# Designing a nanobody against a PqqD family protein

The target is a PqqD family protein from Lachnospiraceae.

Target sequence: METCRRVKIAVRRHVMYKRRERPYQKIKNDTRTLVLAGDQKSIIILNETAFVIWETCDGLNLRELVKKILELYKLPEEEYQATIENDCQNILTYLAENGLIKEYH

Starting nanobody, numbered sequentially along the chain: QVKLEESGGGLVQAGGSLRLSCAASGRTKSVWLMGWFRQTPGKERELVAAISVFLGTTHYADSVKGRFTISRDNAKSTVYLQMNSLKPEDTAVYYCAAERLSRPDYYWGPGTQVTVSS

Predicted structure:
């Protein structure tokens, strides 16, 4: 029981993300992108930063993604790491819920 | 919680210039996009210009390209909109907007009126 629960927590920290190819179109005169969700019926909207995370997350775990985002945006890790981690996790959850990424081991 | 305050609006003759400023305060570290929208009565707010706070990537509506310039002072959490060659059709309430990384919604300022007379 205890080992199984700790493995689930560890799997969460080592969860990798696989980008799923989806049709998309940037909105004219806008910063956002329309994307066909994984159900192939729903249209969702990604803001610029969610789109960047979707493009960047392939083959990474959360720690690796956060590091890459910090480097891309030239942000000091000590000051921004916790904020970026929380924001990335929220976006990754949204992307997974809409079939734009898959979690794997 | 992000609070936005605009300044710099006013009345100007066609062909003139104005510079709008928007200062962000509060939890600004997670603000990744800032920009300006405008609205005329009876219409929805439309994008004017936006800047990716850390990448510096800019976005402009076709109607303002070449006339308006958005810029940002990262140290002050402030964005500026330089509006040149103003036209009567630029008359609107201009709203500063901020977007956090994990949220699709914008935080909005109270708006500032820009009026361009012919």
């Amino acid at each position: 029981m205890e080992t199984c629960r700790r493995v689930k927590i560890a799997v969460r920290r080592h969860v990798m993300y696989k980008r799923r190819e989806r049709p998309y179109q940037k909105i004219k005169n806008d910063t956002r992108t329309l994307v066909l969700a994984g159900d192939q019926k729903s249209i969702i909207i990604l803001n610029e930063t969610a789109f960047v995370i979707w493009e960047t997350c392939d083959g990474l775990n959360l720690r690796e993604l956060v590091k890459k985002i910090l480097e891309l945006y030239k942000l000091p890790e000590e000051e921004y790491q916790a904020t970026i981690e929380n924001d990335c996790q929220n976006i990754l959850t949204y992307l997974a819920e809409n079939g734009l990424i898959k979690e794997y081991h | 919680q992000v609070k936005l305050e605009e300044s710099g609006g006013g009345l100007v003759q066609a062909g003139g210039s104005l510079r709008l400023s928007c200062a962000a305060s509060g939890r600004t570290k997670s603000v990744w996009l800032m920009g300006w929208f405008r609205q005329t009565p009876g219409k929805e707010r439309e994008l004017v210009a936006a800047i990716s706070v850390f990448l510096g990537t800019t976005h402009y509506a076709d109607s303002v390209k070449g006339r308006f310039t958005i810029s940002r002072d990262n140290a002050k959490s402030t964005v500026y909109l330089q509006m040149n060659s103003l036209k009567p059709e630029d008359t609107a309430v201009y709203y500063c907007a901020a977007e956090r990384l994990s949220r699709p919604d914008y935080y909005w300022g109270p708006g500032t009126q820009v009026t361009v007379s012919s």

All structures and binding outcomes here are computational predictions, and none comes from an assay.

## CDR2 and CDR3 against the target's helices

Round 1. In the binder's CDR2, L55 rests on the target's L72 and Y73, while T57 grazes target E48. Is the L55S and T57I variant predicted to improve on the starting design?

Result: No, the two are roughly equal, so the start remains the working design. S55 keeps only Y73, I57 makes no steady contact, and binder A61 picks up target N29. The contact with L72 seems dispensable.

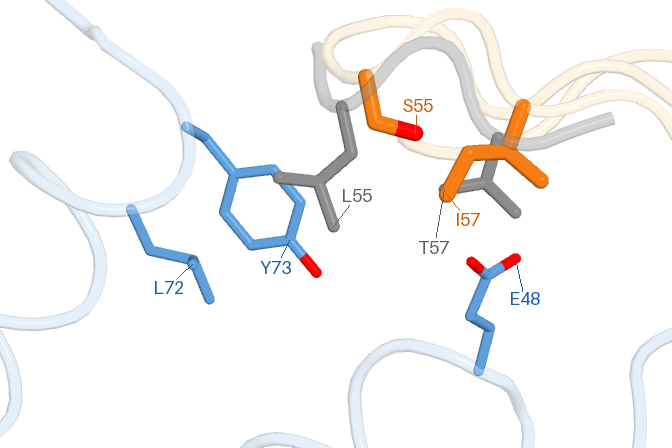
L55S and T57I near target E48, L72 and Y73, with old side chains gray, new ones orange and target residues blue. Only one of the repeated predictions is pictured each time, with dashes for its possible hydrogen bonds; a bond that most other predictions lack is treated as absent in the text.

Round 2. In CDR3, L101 lies against target T49, D87 and I91, and S102 hydrogen-bonds to D87 and touches N90. Suppose someone swaps in L101Y and S102R: would that be an upgrade?

Result: No, a predicted downgrade, with no reliable pose. Two larger side chains may crowd this helical surface, though neither can be blamed alone.

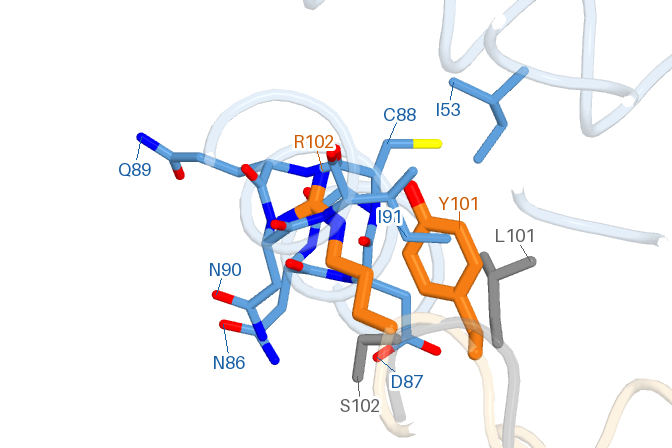
L101Y and S102R laid onto the earlier pose, near target I53, D87, N90 and I91.

Round 3. CDR2's F54 sits against target Y73, L75 and Y80, while CDR3's Y106 brushes target T31 and R32. Would F54M with Y106H be a gain or a loss?

Result: A predicted loss, and the binder's placement becomes uncertain. Flexible methionine may suit the two tyrosines less than a flat ring does, but Y106H could also contribute.

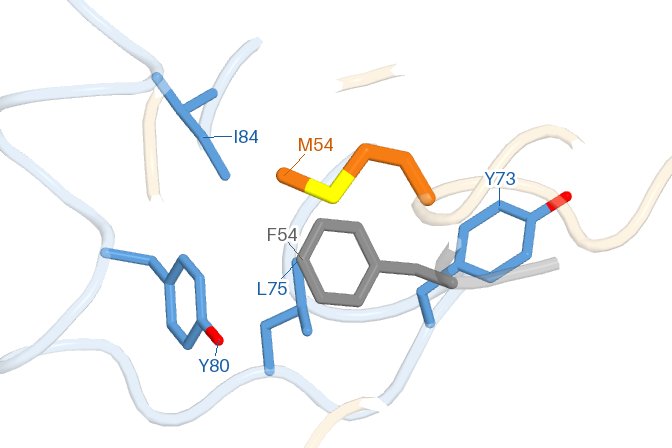
F54M beside target Y73, L75, Y80 and I84.

## Small side chains and polar contacts

Round 4. CDR1's S30 just reaches target T83 and D87, and CDR2's A50 just reaches target T31. Does combining S30I and A50R favour binding or disfavour it?

Result: It is predicted to disfavour binding, and no dependable pose emerges. One or both sites may lack room for a larger residue.

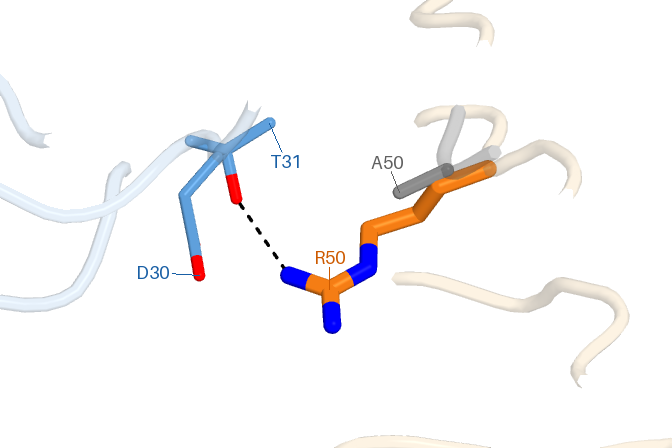
A50R beside target D30 and T31.

Round 5. Binder S102 offers its hydroxyl to target D87 and also touches N90. What does S102V alone do to binding?

Result: Predicted binding is about the same, and serine stays. Valine touches both residues without the hydrogen bond, suggesting that this bond adds little.

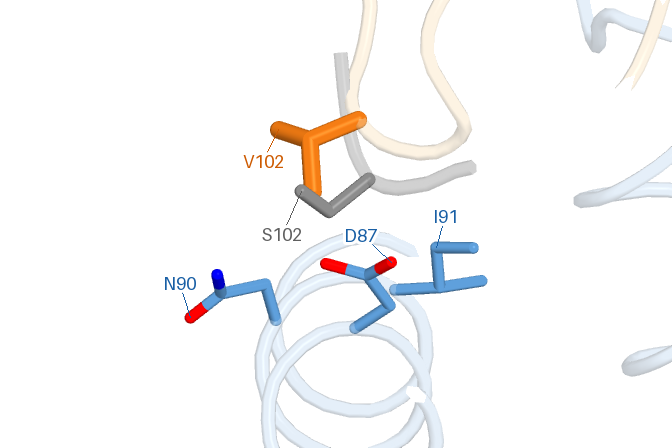
S102V near target D87, N90 and I91.

Round 6. CDR3's E99 leans on target N47 and hydrogen-bonds to it. Is E99A predicted to improve on the working design?

Result: No, it is a step backward, with no trustworthy pose. Alanine cannot accept a side-chain hydrogen bond from the asparagine's amide, so a polar anchor is probably lost.

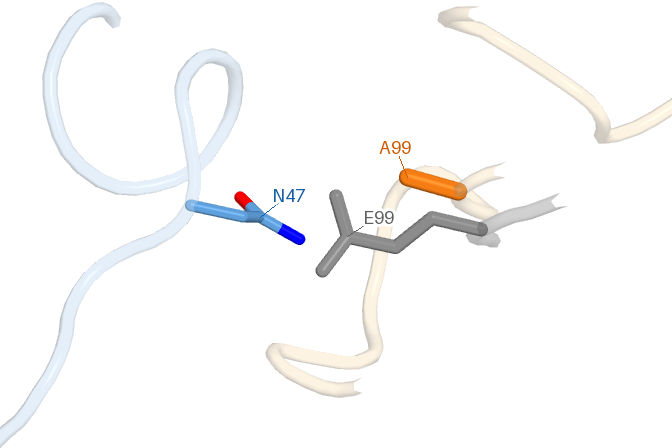
E99A beside target N47.

## The hydrophobic surface and its rim

Round 7. Binder T57 skims target E48, and L101 contacts target T49, D87 and I91. Suppose T57N and L101F go in: is that an upgrade?

Result: Yes, a predicted upgrade, and the working design takes both. N57 hydrogen-bonds to E48. F101 keeps leucine's partners, reaches target I53 and makes backbone hydrogen bonds to N47 and T49. The ring plausibly fills this greasy site better, although the two substitutions are not separated here.

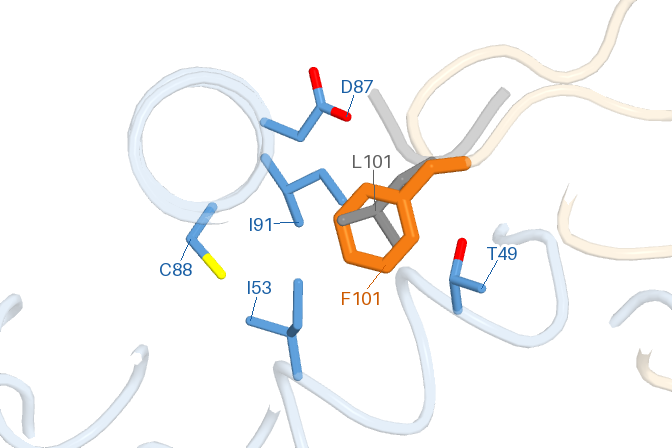
L101F among target T49, I53, D87, C88 and I91.

Round 8. Binder L55 lies on target L72 and Y73. Would L55W be a gain or a loss?

Result: A large predicted loss, leaving no convincing pose. Since serine is tolerated here in round 1, the likely problem is the bulk of tryptophan.

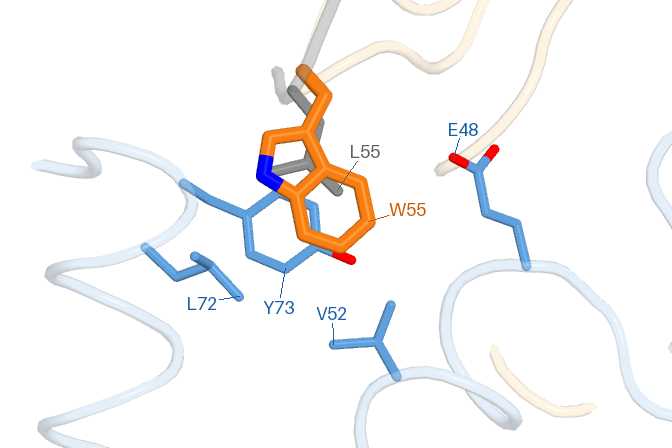
L55W near target E48, V52, L72 and Y73.

Round 9. CDR1's K29 touches target Y80 and forms a salt bridge with E79, while binder S102 now rests on target I91. Does K29L with S102G favour binding or disfavour it?

Result: The pair favours predicted binding and is carried forward. L29 touches E79 and Y80 without the salt bridge. G102 takes over from F101 in making a backbone hydrogen bond to target T49, and F101 extends to target I69 and C88. Binder N57 loses its bond to E48. Glycine may let the ring settle deeper, but the credit could be shared.

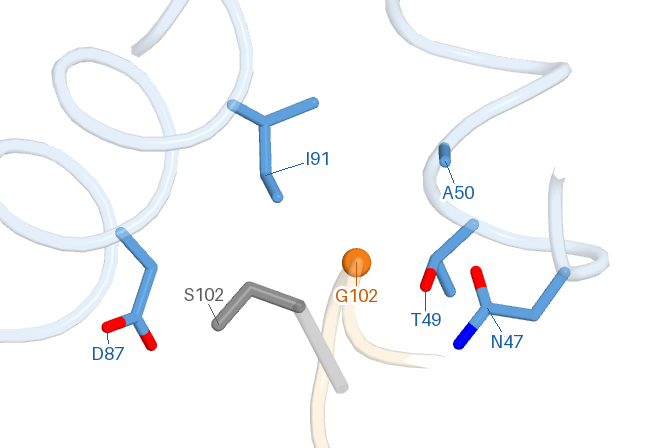
S102G near target N47, T49, A50, D87 and I91.

Round 10. Binder L29 contacts target E79 and Y80, and N57 has no steady partner. How do L29N and N57T together affect binding?

Result: They favour it in the prediction, and both are kept. Neither new residue holds a steady contact. A backbone hydrogen bond to the target's N29 passes from binder D62 to binder L47, both in the framework. These contacts do not readily explain the gain.

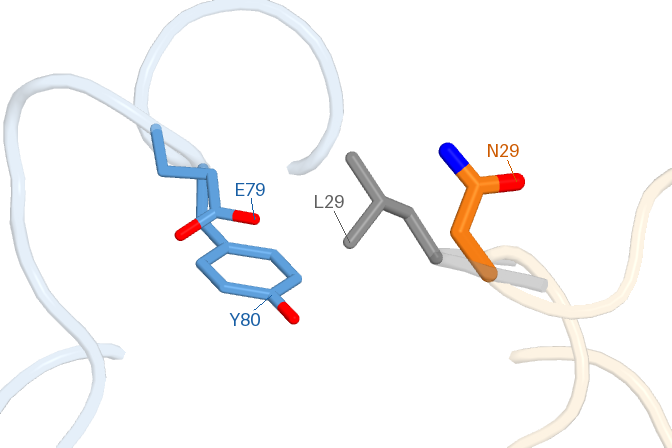
L29N near target E79 and Y80.

Round 11. The binder's N29 has no steady partner, and F54 now touches target L75 and Y80. Is the N29L and F54W variant predicted to be an improvement?

Result: Yes, and it becomes the working design. L29 meets target E79, Y80 and T83, while W54 covers Y73, L75 and I84, three residues that binder W32 gives up as it meets E48. Binder S30 gains a hydrogen bond to D87, and L55 reaches K74. With leucine at 29 just displaced in an improving round, the broader ring is the likelier cause, though it is not isolated.

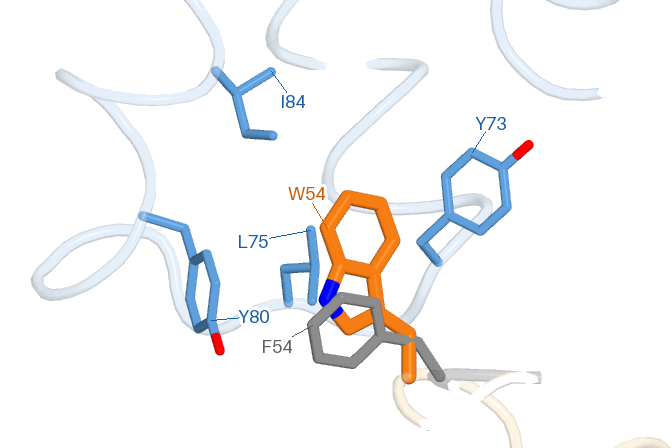
F54W among target Y73, L75, Y80 and I84.

Round 12. Binder F101 nestles among target T49, I53, I69, I84, D87 and C88, while Y106 only brushes target D30, T31 and R32. Suppose F101L and Y106N are swapped in: would that be an upgrade?

Result: No, a large predicted downgrade. L101 misses I69 and C88. N106 hydrogen-bonds to target N47, but binder E99 and R100 lose their bonds to it, and G102 loses its bond to T49. Poorer filling and a disturbed polar network may both matter.

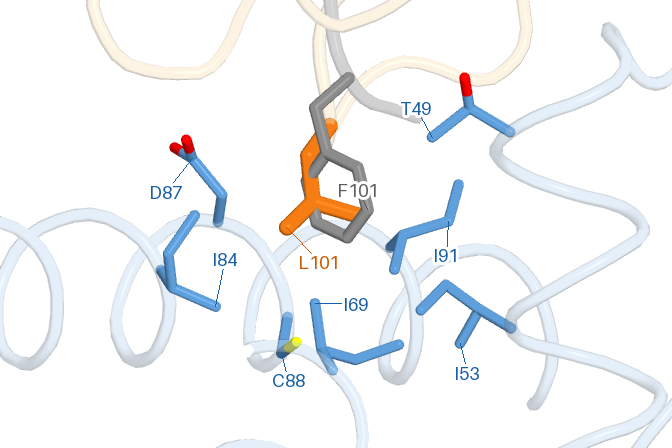
F101L among target T49, I53, I69, I84, C88 and I91.

Round 13. Binder W54 covers target Y73, L75 and I84, and F101 occupies its site around target I53, I69 and C88. Would W54F with F101L be a gain or a loss?

Result: A large predicted loss. F54 lets go of I84, and L101 touches only D87 and I91. F101L features in both this setback and the previous one, pointing to the ring's importance, though it is never tested alone.

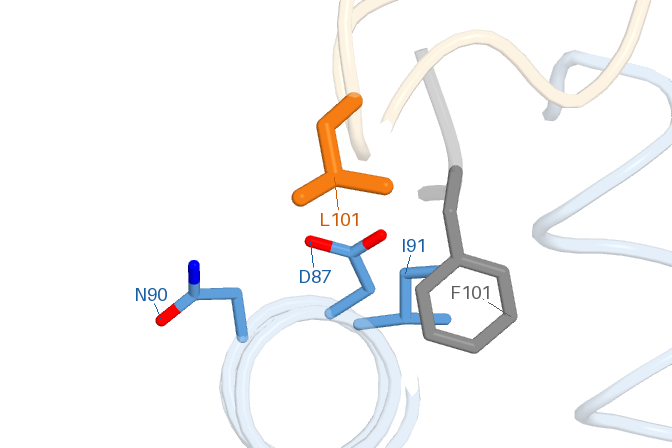
F101L near target D87, N90 and I91, with the old binder laid onto the new pose.

## CDR3, the D30–R32 loop and neighbouring contacts

Round 14. Binder Y106 makes only glancing contact with the target's loop residues D30, T31 and R32. Does Y106R favour binding or disfavour it?

Result: It favours predicted binding and joins the working design. R106 forms a salt bridge with D30, hydrogen-bonds to T31 and lies against R32. Binder P104 gains a backbone hydrogen bond to R32 and contact with target I45, while W54 adds Y80. Arginine's reach and its pairing with D30 appear to outweigh the like charge of R32.

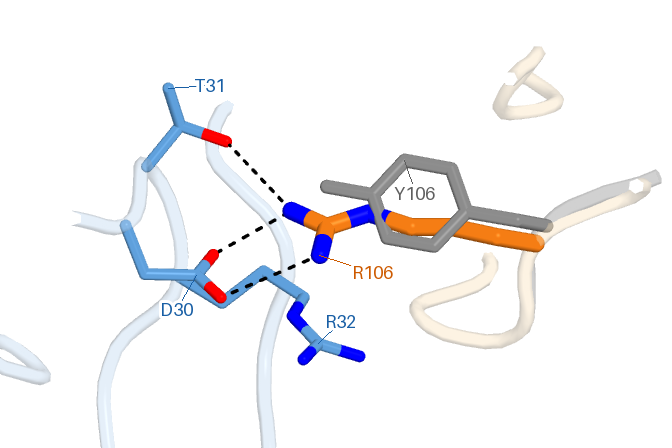
Y106R beside target D30, T31 and R32.

Round 15. CDR1's L33 grazes target T31, and the backbone of G102 hydrogen-bonds to target T49. What do L33A and G102R together do to binding?

Result: They strongly disfavour predicted binding, and no reliable pose is found. As in round 2, arginine at 102 may be too long for a site that accepts glycine, serine and valine. Both rounds include a second substitution, so this remains an inference.

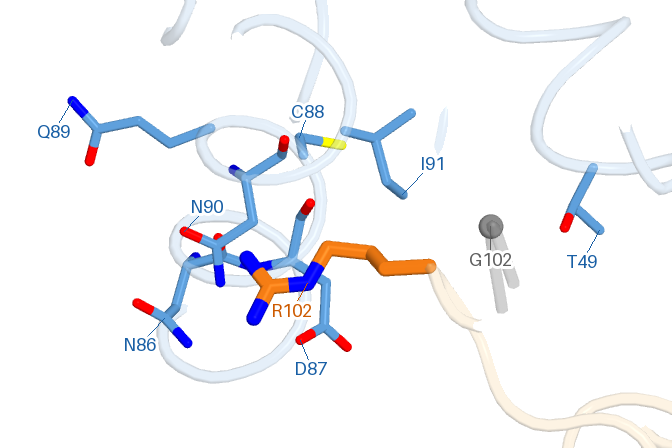
G102R laid onto the earlier pose, near target T49, D87, N90 and I91.

Round 16. Binder W54 spans target Y73, L75 and Y80, while P104 touches target I45 and hydrogen-bonds through its backbone to R32. Is the W54I and P104D variant predicted to be an improvement?

Result: No, it is a large step backward. I54 loses Y73, D104 scarcely reaches I45 and drops the R32 bond, and binder E99 trades its bond with N47 for one with T31. Losing the ring and placing a charge beside an isoleucine could each be costly.

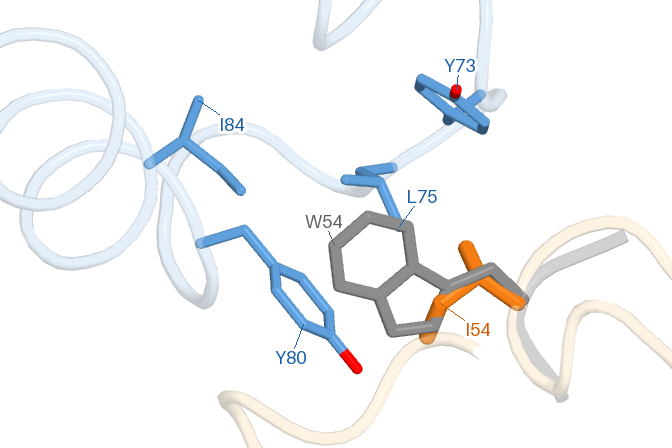
W54I among target Y73, L75, Y80 and I84.

## What the target wants from a binder

The best design comes from round 14 and carries K29L, F54W, L101F, S102G and Y106R. It is predicted to bind far better than the start, with a confidently modelled interface.

Final sequence: QVKLEESGGGLVQAGGSLRLSCAASGRTLSVWLMGWFRQTPGKERELVAAISVWLGTTHYADSVKGRFTISRDNAKSTVYLQMNSLKPEDTAVYYCAAERFGRPDRYWGPGTQVTVSS

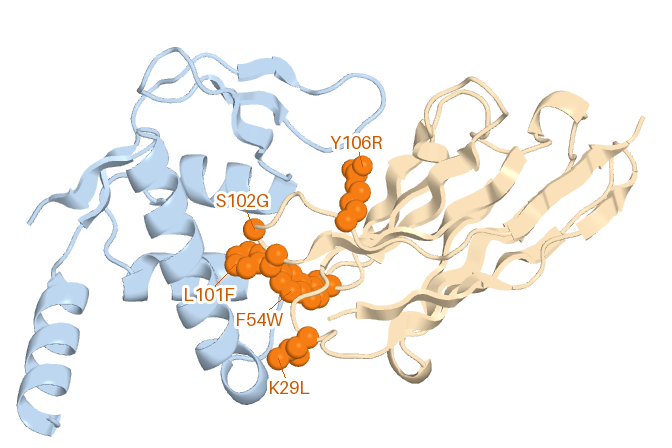
The final complex, with the target pale blue, the binder pale orange and side chains that differ from the start as orange spheres.

The predictions favour two aromatic anchors on the binder: phenylalanine at 101, among target I53, I69, I84, C88 and I91, and tryptophan at 54, against target Y73, L75 and Y80. Both rest on evidence from paired substitutions. They also favour a small residue at 102, with glycine allowing a backbone bond to target T49.

The clearest polar preferences are glutamate at binder 99, facing target N47, and arginine at 106, facing target D30 and T31. Binder positions 29 and 57 show no clear preference.

The predictions argue against tryptophan at binder 55 and alanine at 99. Less certainly, they discourage arginine at 102, leucine or tyrosine at 101, non-aromatic residues at 54, aspartate at 104, and enlarging 30 and 50 together.